# Changing a minibinder against a putative 4-carboxymuconolactone decarboxylase

A proline in a loop, flanked by an arginine and a glycine, marked one side of the binding site on this putative 4-carboxymuconolactone decarboxylase. The other side was the target's N-terminal helix, and an 87-residue minibinder spanned the two. All structures and changes in binding described here came from computer prediction, not from experiment.

Target sequence: MAEIRYEVGSQVMNQVVGESGVHTREFLKGIAPDFERFLVEFPFGDIYSRPGLDLKSREIATVAALTALGYAIPQLKVHINGALNVGWTKEEIMEIMMQMAVYAGFPAALNGLNAAKEVFTARNL

Starting binder: RRLTPDGFDGEPVRFMLRWLRRYVDYYARSGKGSPETVRRLERLAREAERGDPAAAIALLVFIIRNDPNSAKVARVLLRRLLEELRR

Predicted starting complex, target first:
Amino acid sequence: MAEIRYEVGSQVMNQVVGESGVHTREFLKGIAPDFERFLVEFPFGDIYSRPGLDLKSREIATVAALTALGYAIPQLKVHINGALNVGWTKEEIMEIMMQMAVYAGFPAALNGLNAAKEVFTARNL
Amino acid sequence: RRLTPDGFDGEPVRFMLRWLRRYVDYYARSGKGSPETVRRLERLAREAERGDPAAAIALLVFIIRNDPNSAKVARVLLRRLLEELRR
Repeated sequence: MAEIRYEVGSQVMNQVVGESGVHTREFLKGIAPDFERFLVEFPFGDIYSRPGLDLKSREIATVAALTALGYAIPQLKVHINGALNVGWTKEEIMEIMMQMAVYAGFPAALNGLNAAKEVFTARNL
Repeated sequence: RRLTPDGFDGEPVRFMLRWLRRYVDYYARSGKGSPETVRRLERLAREAERGDPAAAIALLVFIIRNDPNSAKVARVLLRRLLEELRR
């Protein structure tokens, strides 16, 4: 029987990242199943599920943080997909990427814009 | 039939009760509802915390019917609560 954190986390992860999360979860189940459980339970079951900040707001904050960090482009792309899923537009996501030039510099913002372009292309936007 | 951390086996019920408390606190601060509705939800949260499963169900149903942002998590919690009550 799955822990409640895993059940809630799976629901929230599906609401946010949907199909984009399936590959990562299947990969981890095959090679590091405890880490798949941790990935579902803590970010989504414990943090994202909390009432008080909606999923749309949480996801754009996550996109901004990953863009500013700069080294996690695959995870950034997953969360750009998540931002589209929870109702952010292509144009709004591009505004966030440009905003990151202020806080993380032009290289991080350009990488963010390029990651966003790849996601938009894959979704035919 | 009772929702107590000591009387029910705890993790799913404890998680649900914490989640419901956070929801009601958020609702009260949000300005979404009348003072009467806020008082009702607060009473339901307290009754659920004292072990009343009907209060927990009523609160989850309210969230499912009235808050699309939280409804899907509330449905997961309700399904799990009903499973726990059948044992």

Binder helix 1 ran from target I4 to the loop around target P51, while binder helix 4 lay along the N-terminal helix. Each mutant was built on the best design so far and compared with it.

## F15Y+Y23A

In helix 1, binder F15 lay against target I4, R5 and V8, and binder Y23 against target P51. Predicted affinity was about the same after both changes, so the starting design was kept. The new hydroxyl of Y15 hydrogen-bonded to target S49 and the G45 backbone, while A23 still reached the proline. A gain at one position may have offset a loss at the other.

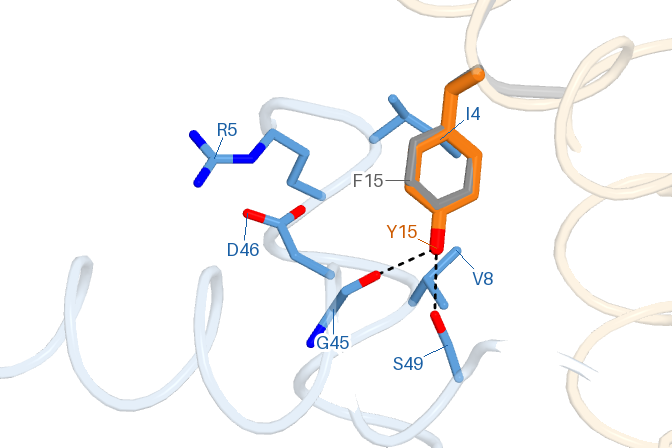
F15Y beside target I4, V8, G45 and S49, with the old side chain gray, the new one orange and target residues blue. The close-ups each come from a single predicted structure, whose polar contacts are dashed; a bond that most other predictions lack is treated as absent in the text.

## F15Y+Y23A+V76T

The same pair was joined by a change at V76 in helix 4, which touched target E7 and Q11. Predicted affinity fell. T76 hydrogen-bonded to target Q11, but both it and binder K72 stopped packing there. Threonine was the only difference from the previous mutant, and in this setting its bond apparently did not repay the lost packing.

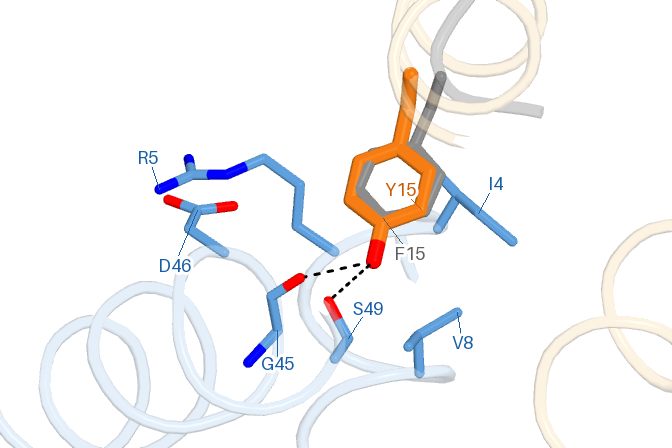
F15Y with target I4, R5, V8 and S49.

## E11M+R22N+V76S

Binder E11 only grazed the target, R22 lay against target R50 and P51, and V76 met target E7 and Q11. Predicted affinity was far lower. The binder could not be placed reliably, leaving no contacts to explain why.

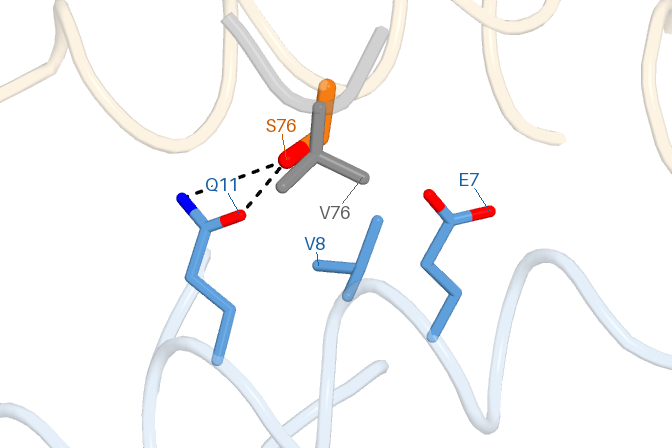
V76S with target E7, V8 and Q11.

## R22D+R80W

Binder R22 sat near the like charge of target R50. In helix 4, R80 touched target M1 and I4, bonded to the A2 backbone and formed a salt bridge with E7. This mutant had lower predicted affinity. Although D22 paired with target R50, W80 kept only the target I4 contact, and losing the arginine's polar bonds probably outweighed the new bridge.

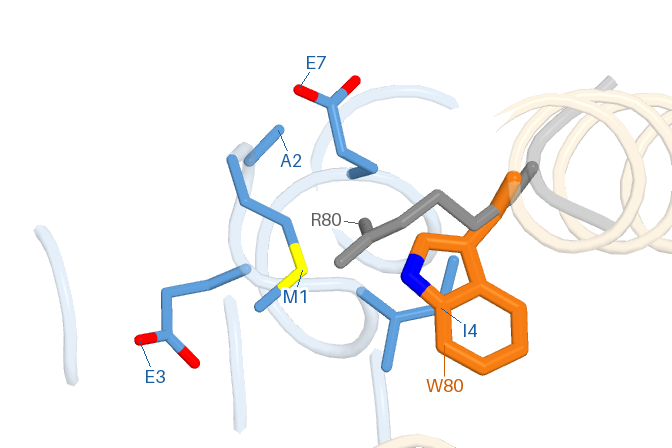
R80W with target M1, A2, I4 and E7.

## R22N+R80Q

The same arginines, beside target R50 and E7 respectively, became neutral amides. Again predicted affinity fell. N22 hardly reached the loop, while Q80 hydrogen-bonded to target E7 and the M1 backbone. A neutral bond may have been a poor substitute for the salt bridge.

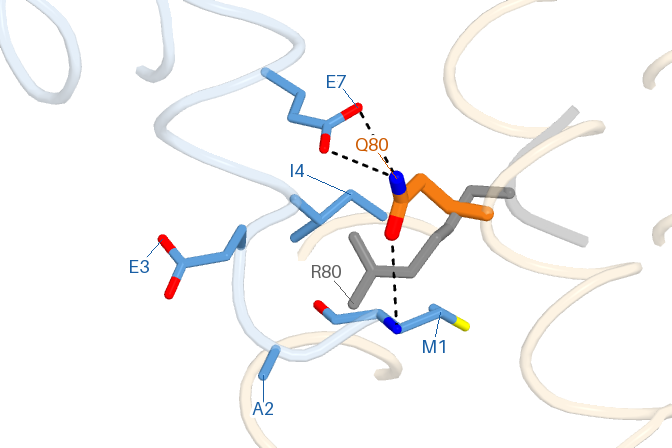
R80Q with target M1, I4 and E7.

## F15V+Y26L+R80V

Aliphatic side chains replaced binder F15 and R80, both on the target's N-terminal helix, and Y26, which rested on target G52. Predicted affinity fell steeply. L26 touched target P51 and G52, but each valine reached only target I4. They were probably too short to cover the helix, and neither offered a charge.

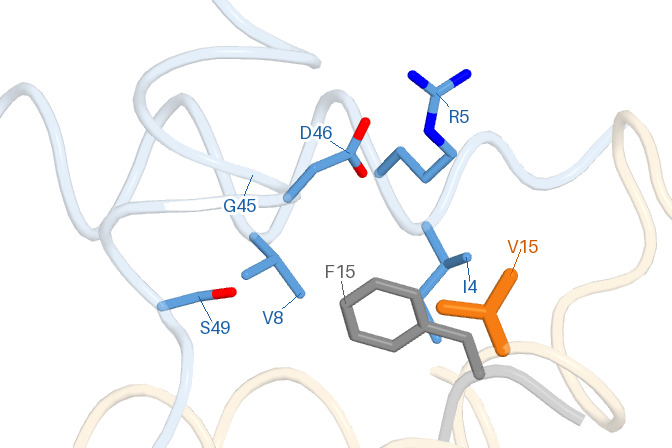
F15V with target I4, R5 and V8.

## R22S+N69T+K72L

Binder R22 met the proline loop, N69 brushed target D54 from a binder loop, and K72 in helix 4 touched target Q11 and Q15. The result was lower predicted affinity. T69 settled against target D54 and L72 added target V12, but S22 nearly lost the proline loop, which may have cost more than those gains.

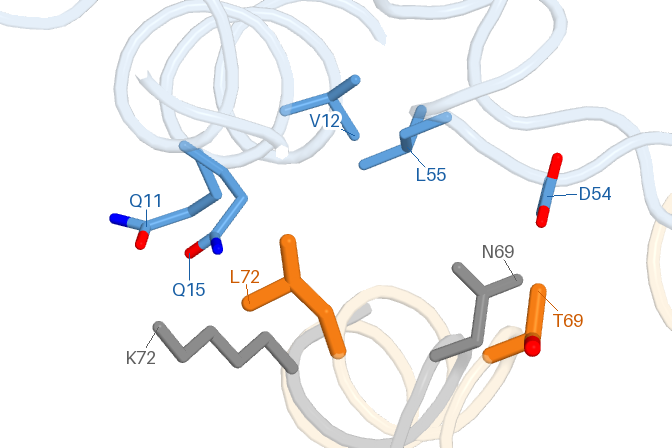
K72L+N69T with target Q11, V12, Q15 and D54.

## R22I+V76I+R79P

Binder R22 touched target R50 and P51, V76 touched target E7 and Q11, and R79 scarcely reached target E7. A large fall in predicted affinity followed. Both isoleucines preserved the packing, but binder R80 lost its bond to target A2. Proline lacks a backbone hydrogen-bond donor, so P79 plausibly distorted helix 4.

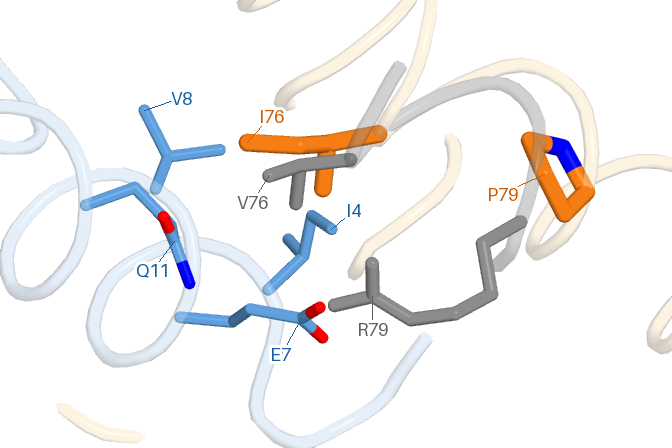
V76I+R79P with target E7, V8 and Q11.

## Y26T+N69S

Binder Y26 rested on target G52, and N69 made marginal contact with target D54. Predicted affinity held roughly steady. T26 retained the glycine contact and S69 had no lasting partner, suggesting that neither original side chain was essential.

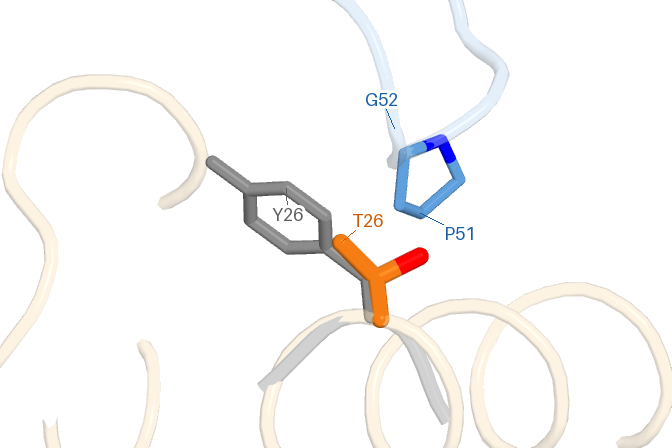
Y26T with target P51 and G52.

## Y26K+K72R+R79E

Before these changes, binder Y26 met target G52, K72 met target Q11 and Q15, and R79 skimmed target E7. Predicted affinity came out lower. K26 gained a bond to the target P51 backbone, and R72 kept both glutamine contacts. E79 found no partner and may have been repelled by target E7.

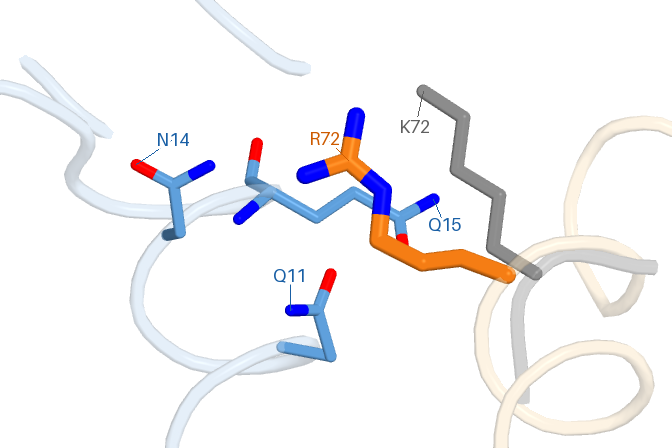
K72R with target Q11, N14 and Q15.

## F15Y+R79E+R80I

Binder F15 covered target I4, R5 and V8, while R79 lay near target E7 and R80 paired with it. Predicted affinity fell sharply. Y15 made its two hydrogen bonds, but I80 touched only target I4. Removing two positive charges and adding a negative one near target E7 was the likely cause.

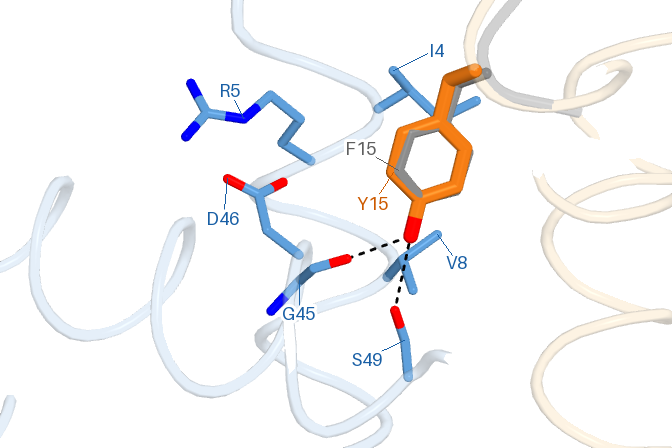
F15Y with target V8, G45 and S49.

## F15Q+R22Q

Glutamine replaced both binder F15, on target I4, R5 and V8, and binder R22, on target R50 and P51. Predicted affinity was much lower. Q15 lost target V8, and Q22 made little contact with the loop. As with valine, position 15 seemed to miss the broad face of an aromatic ring.

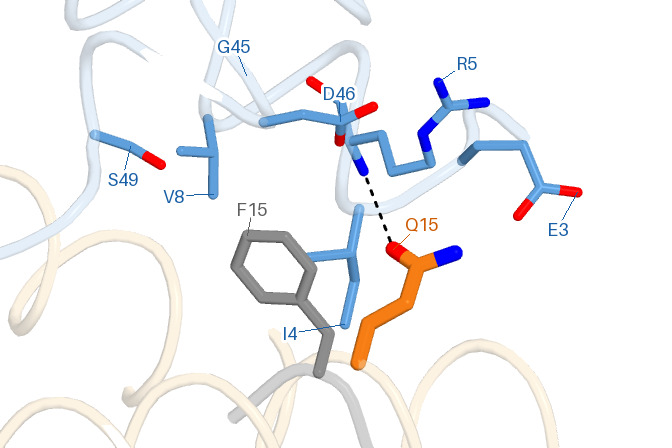
F15Q with target I4, R5 and V8.

## P12L+F15Y+R22Q

All three changes lay in helix 1, where P12 touched target I4, F15 covered target I4, R5 and V8, and R22 faced target R50 and P51. Predicted affinity rose, and this became the best design so far.

L12 stayed on target I4, Y15 added its bonds to target G45 and S49, and Q22 touched target P51 without placing a positive charge beside R50. Relief of repulsion, extra hydrogen bonds and leucine's preference for helices may all have contributed. No change was isolated, and Y15 had not been enough in earlier combinations.

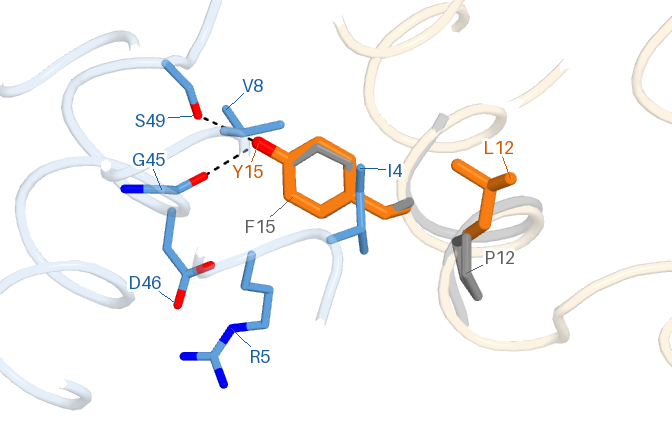
P12L+F15Y with target I4, V8, G45 and S49.

## L12W+W19Y

In the new background, binder L12 touched target I4, while W19 lay on target P51 and bonded to the S49 backbone. With both replaced, predicted affinity was far lower. W12 and Y19 kept those packing partners, but the hydrogen bond vanished. Tyrosine probably could not mimic the indole NH, though bulk at position 12 may also have hurt.

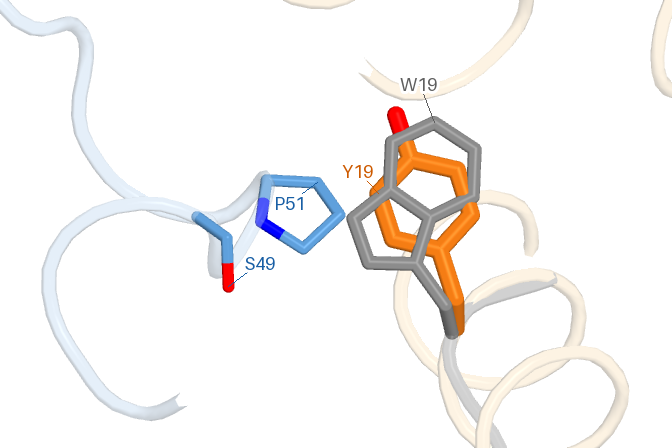
W19Y with target S49 and P51.

## E11N+V76G+R79E

Binder E11 grazed target E3 and I4. By now V76 touched target E7, V8 and Q11, and R79 formed a salt bridge with target E7. These changes lowered predicted affinity. N11 bonded to target E3, but G76 and E79 had no stable contacts. The lost packing and charge pair likely loosened the hold of helix 4.

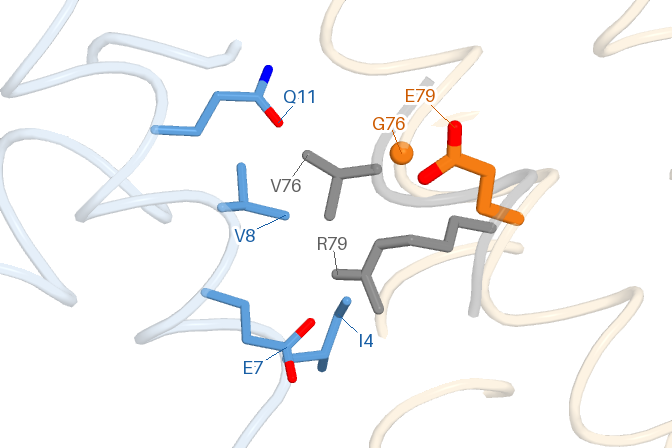
V76G+R79E with target E7, V8 and Q11.

## K72I+V76T

One turn apart in helix 4, K72 met target Q11 and Q15, and V76 met target E7, V8 and Q11. Predicted affinity was higher, and both changes were carried forward. The partners stayed the same, so the contacts did not explain the gain. T76 kept the packing on target Q11 that it had lost in F15Y+Y23A+V76T, suggesting that its effect depended on its surroundings.

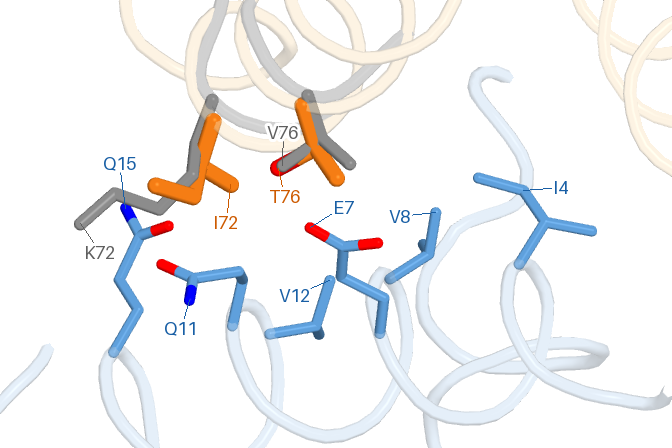
K72I+V76T with target E7, V8, Q11 and Q15.

## A45V+I72L

Binder A45 in helix 2 had no regular target contact, whereas I72 touched target Q11 and Q15. Predicted affinity was essentially unchanged, and neither change was kept. L72 also reached target V12, but either branched hydrophobic residue seemed to serve.

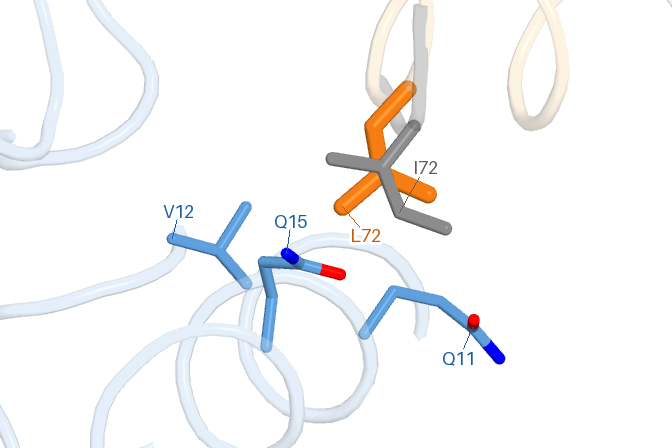
I72L with target Q11, V12 and Q15.

## Y23A+L77I

Binder Y23 lay on target P51, and L77 in helix 4 on target I4. Predicted affinity stayed about level, so these changes were also left behind. A23 still touched the proline, while I77 lost target I4 and only brushed V8. Both positions appeared to tolerate some change.

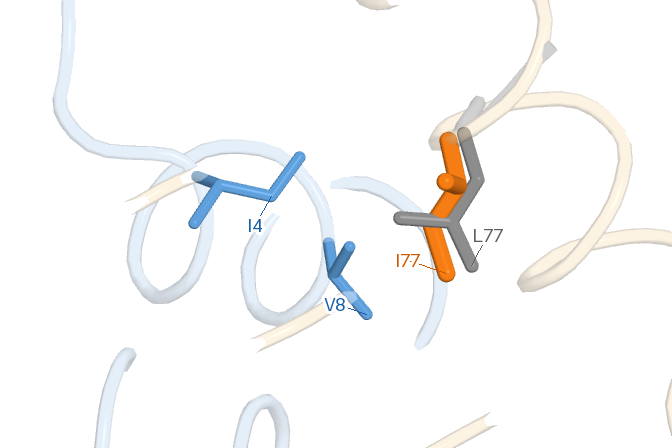
L77I with target I4 and V8.

## P12L+F15Y+R22Q+K72I+V76T

The best design overall carried these five changes. Its predicted affinity was higher than that of the starting binder, and its interface was modelled with confidence.

Final binder: RRLTPDGFDGELVRYMLRWLRQYVDYYARSGKGSPETVRRLERLAREAERGDPAAAIALLVFIIRNDPNSAIVARTLLRRLLEELRR

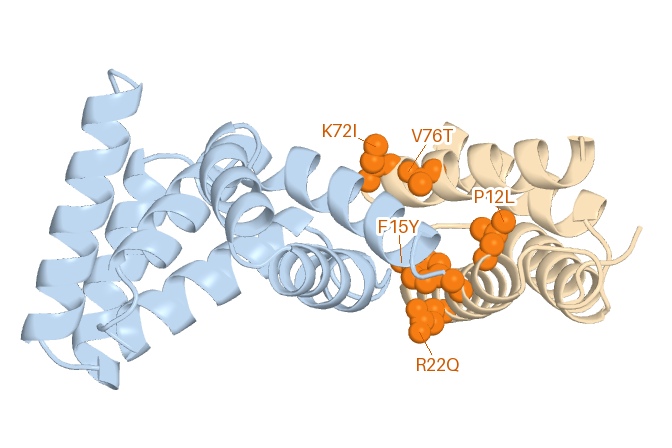
The final complex, with the target pale blue, the binder pale orange and side chains that differ from the start as orange spheres.

## What this target wanted from a binder

In helix 1, the predictions favored an aromatic ring at position 15 over target I4, R5 and V8, with tyrosine also bonding to target G45 and S49. They favored tryptophan at 19 against target S49 and P51, accompanied in the best design by leucine at 12 and neutral glutamine at 22. In helix 4, they favored arginines at 79 and 80 facing target E7, and isoleucine or leucine at 72 together with threonine at 76 around target Q11. Binder positions 23, 26 and 77 looked more permissive.

The changes to avoid, each seen only in combination, were loss of the ring at 15, replacement of W19 or R80, glycine or serine at 76, and glutamate or proline at 79. Every mutant carrying one had lower predicted affinity, even when it gained contacts elsewhere.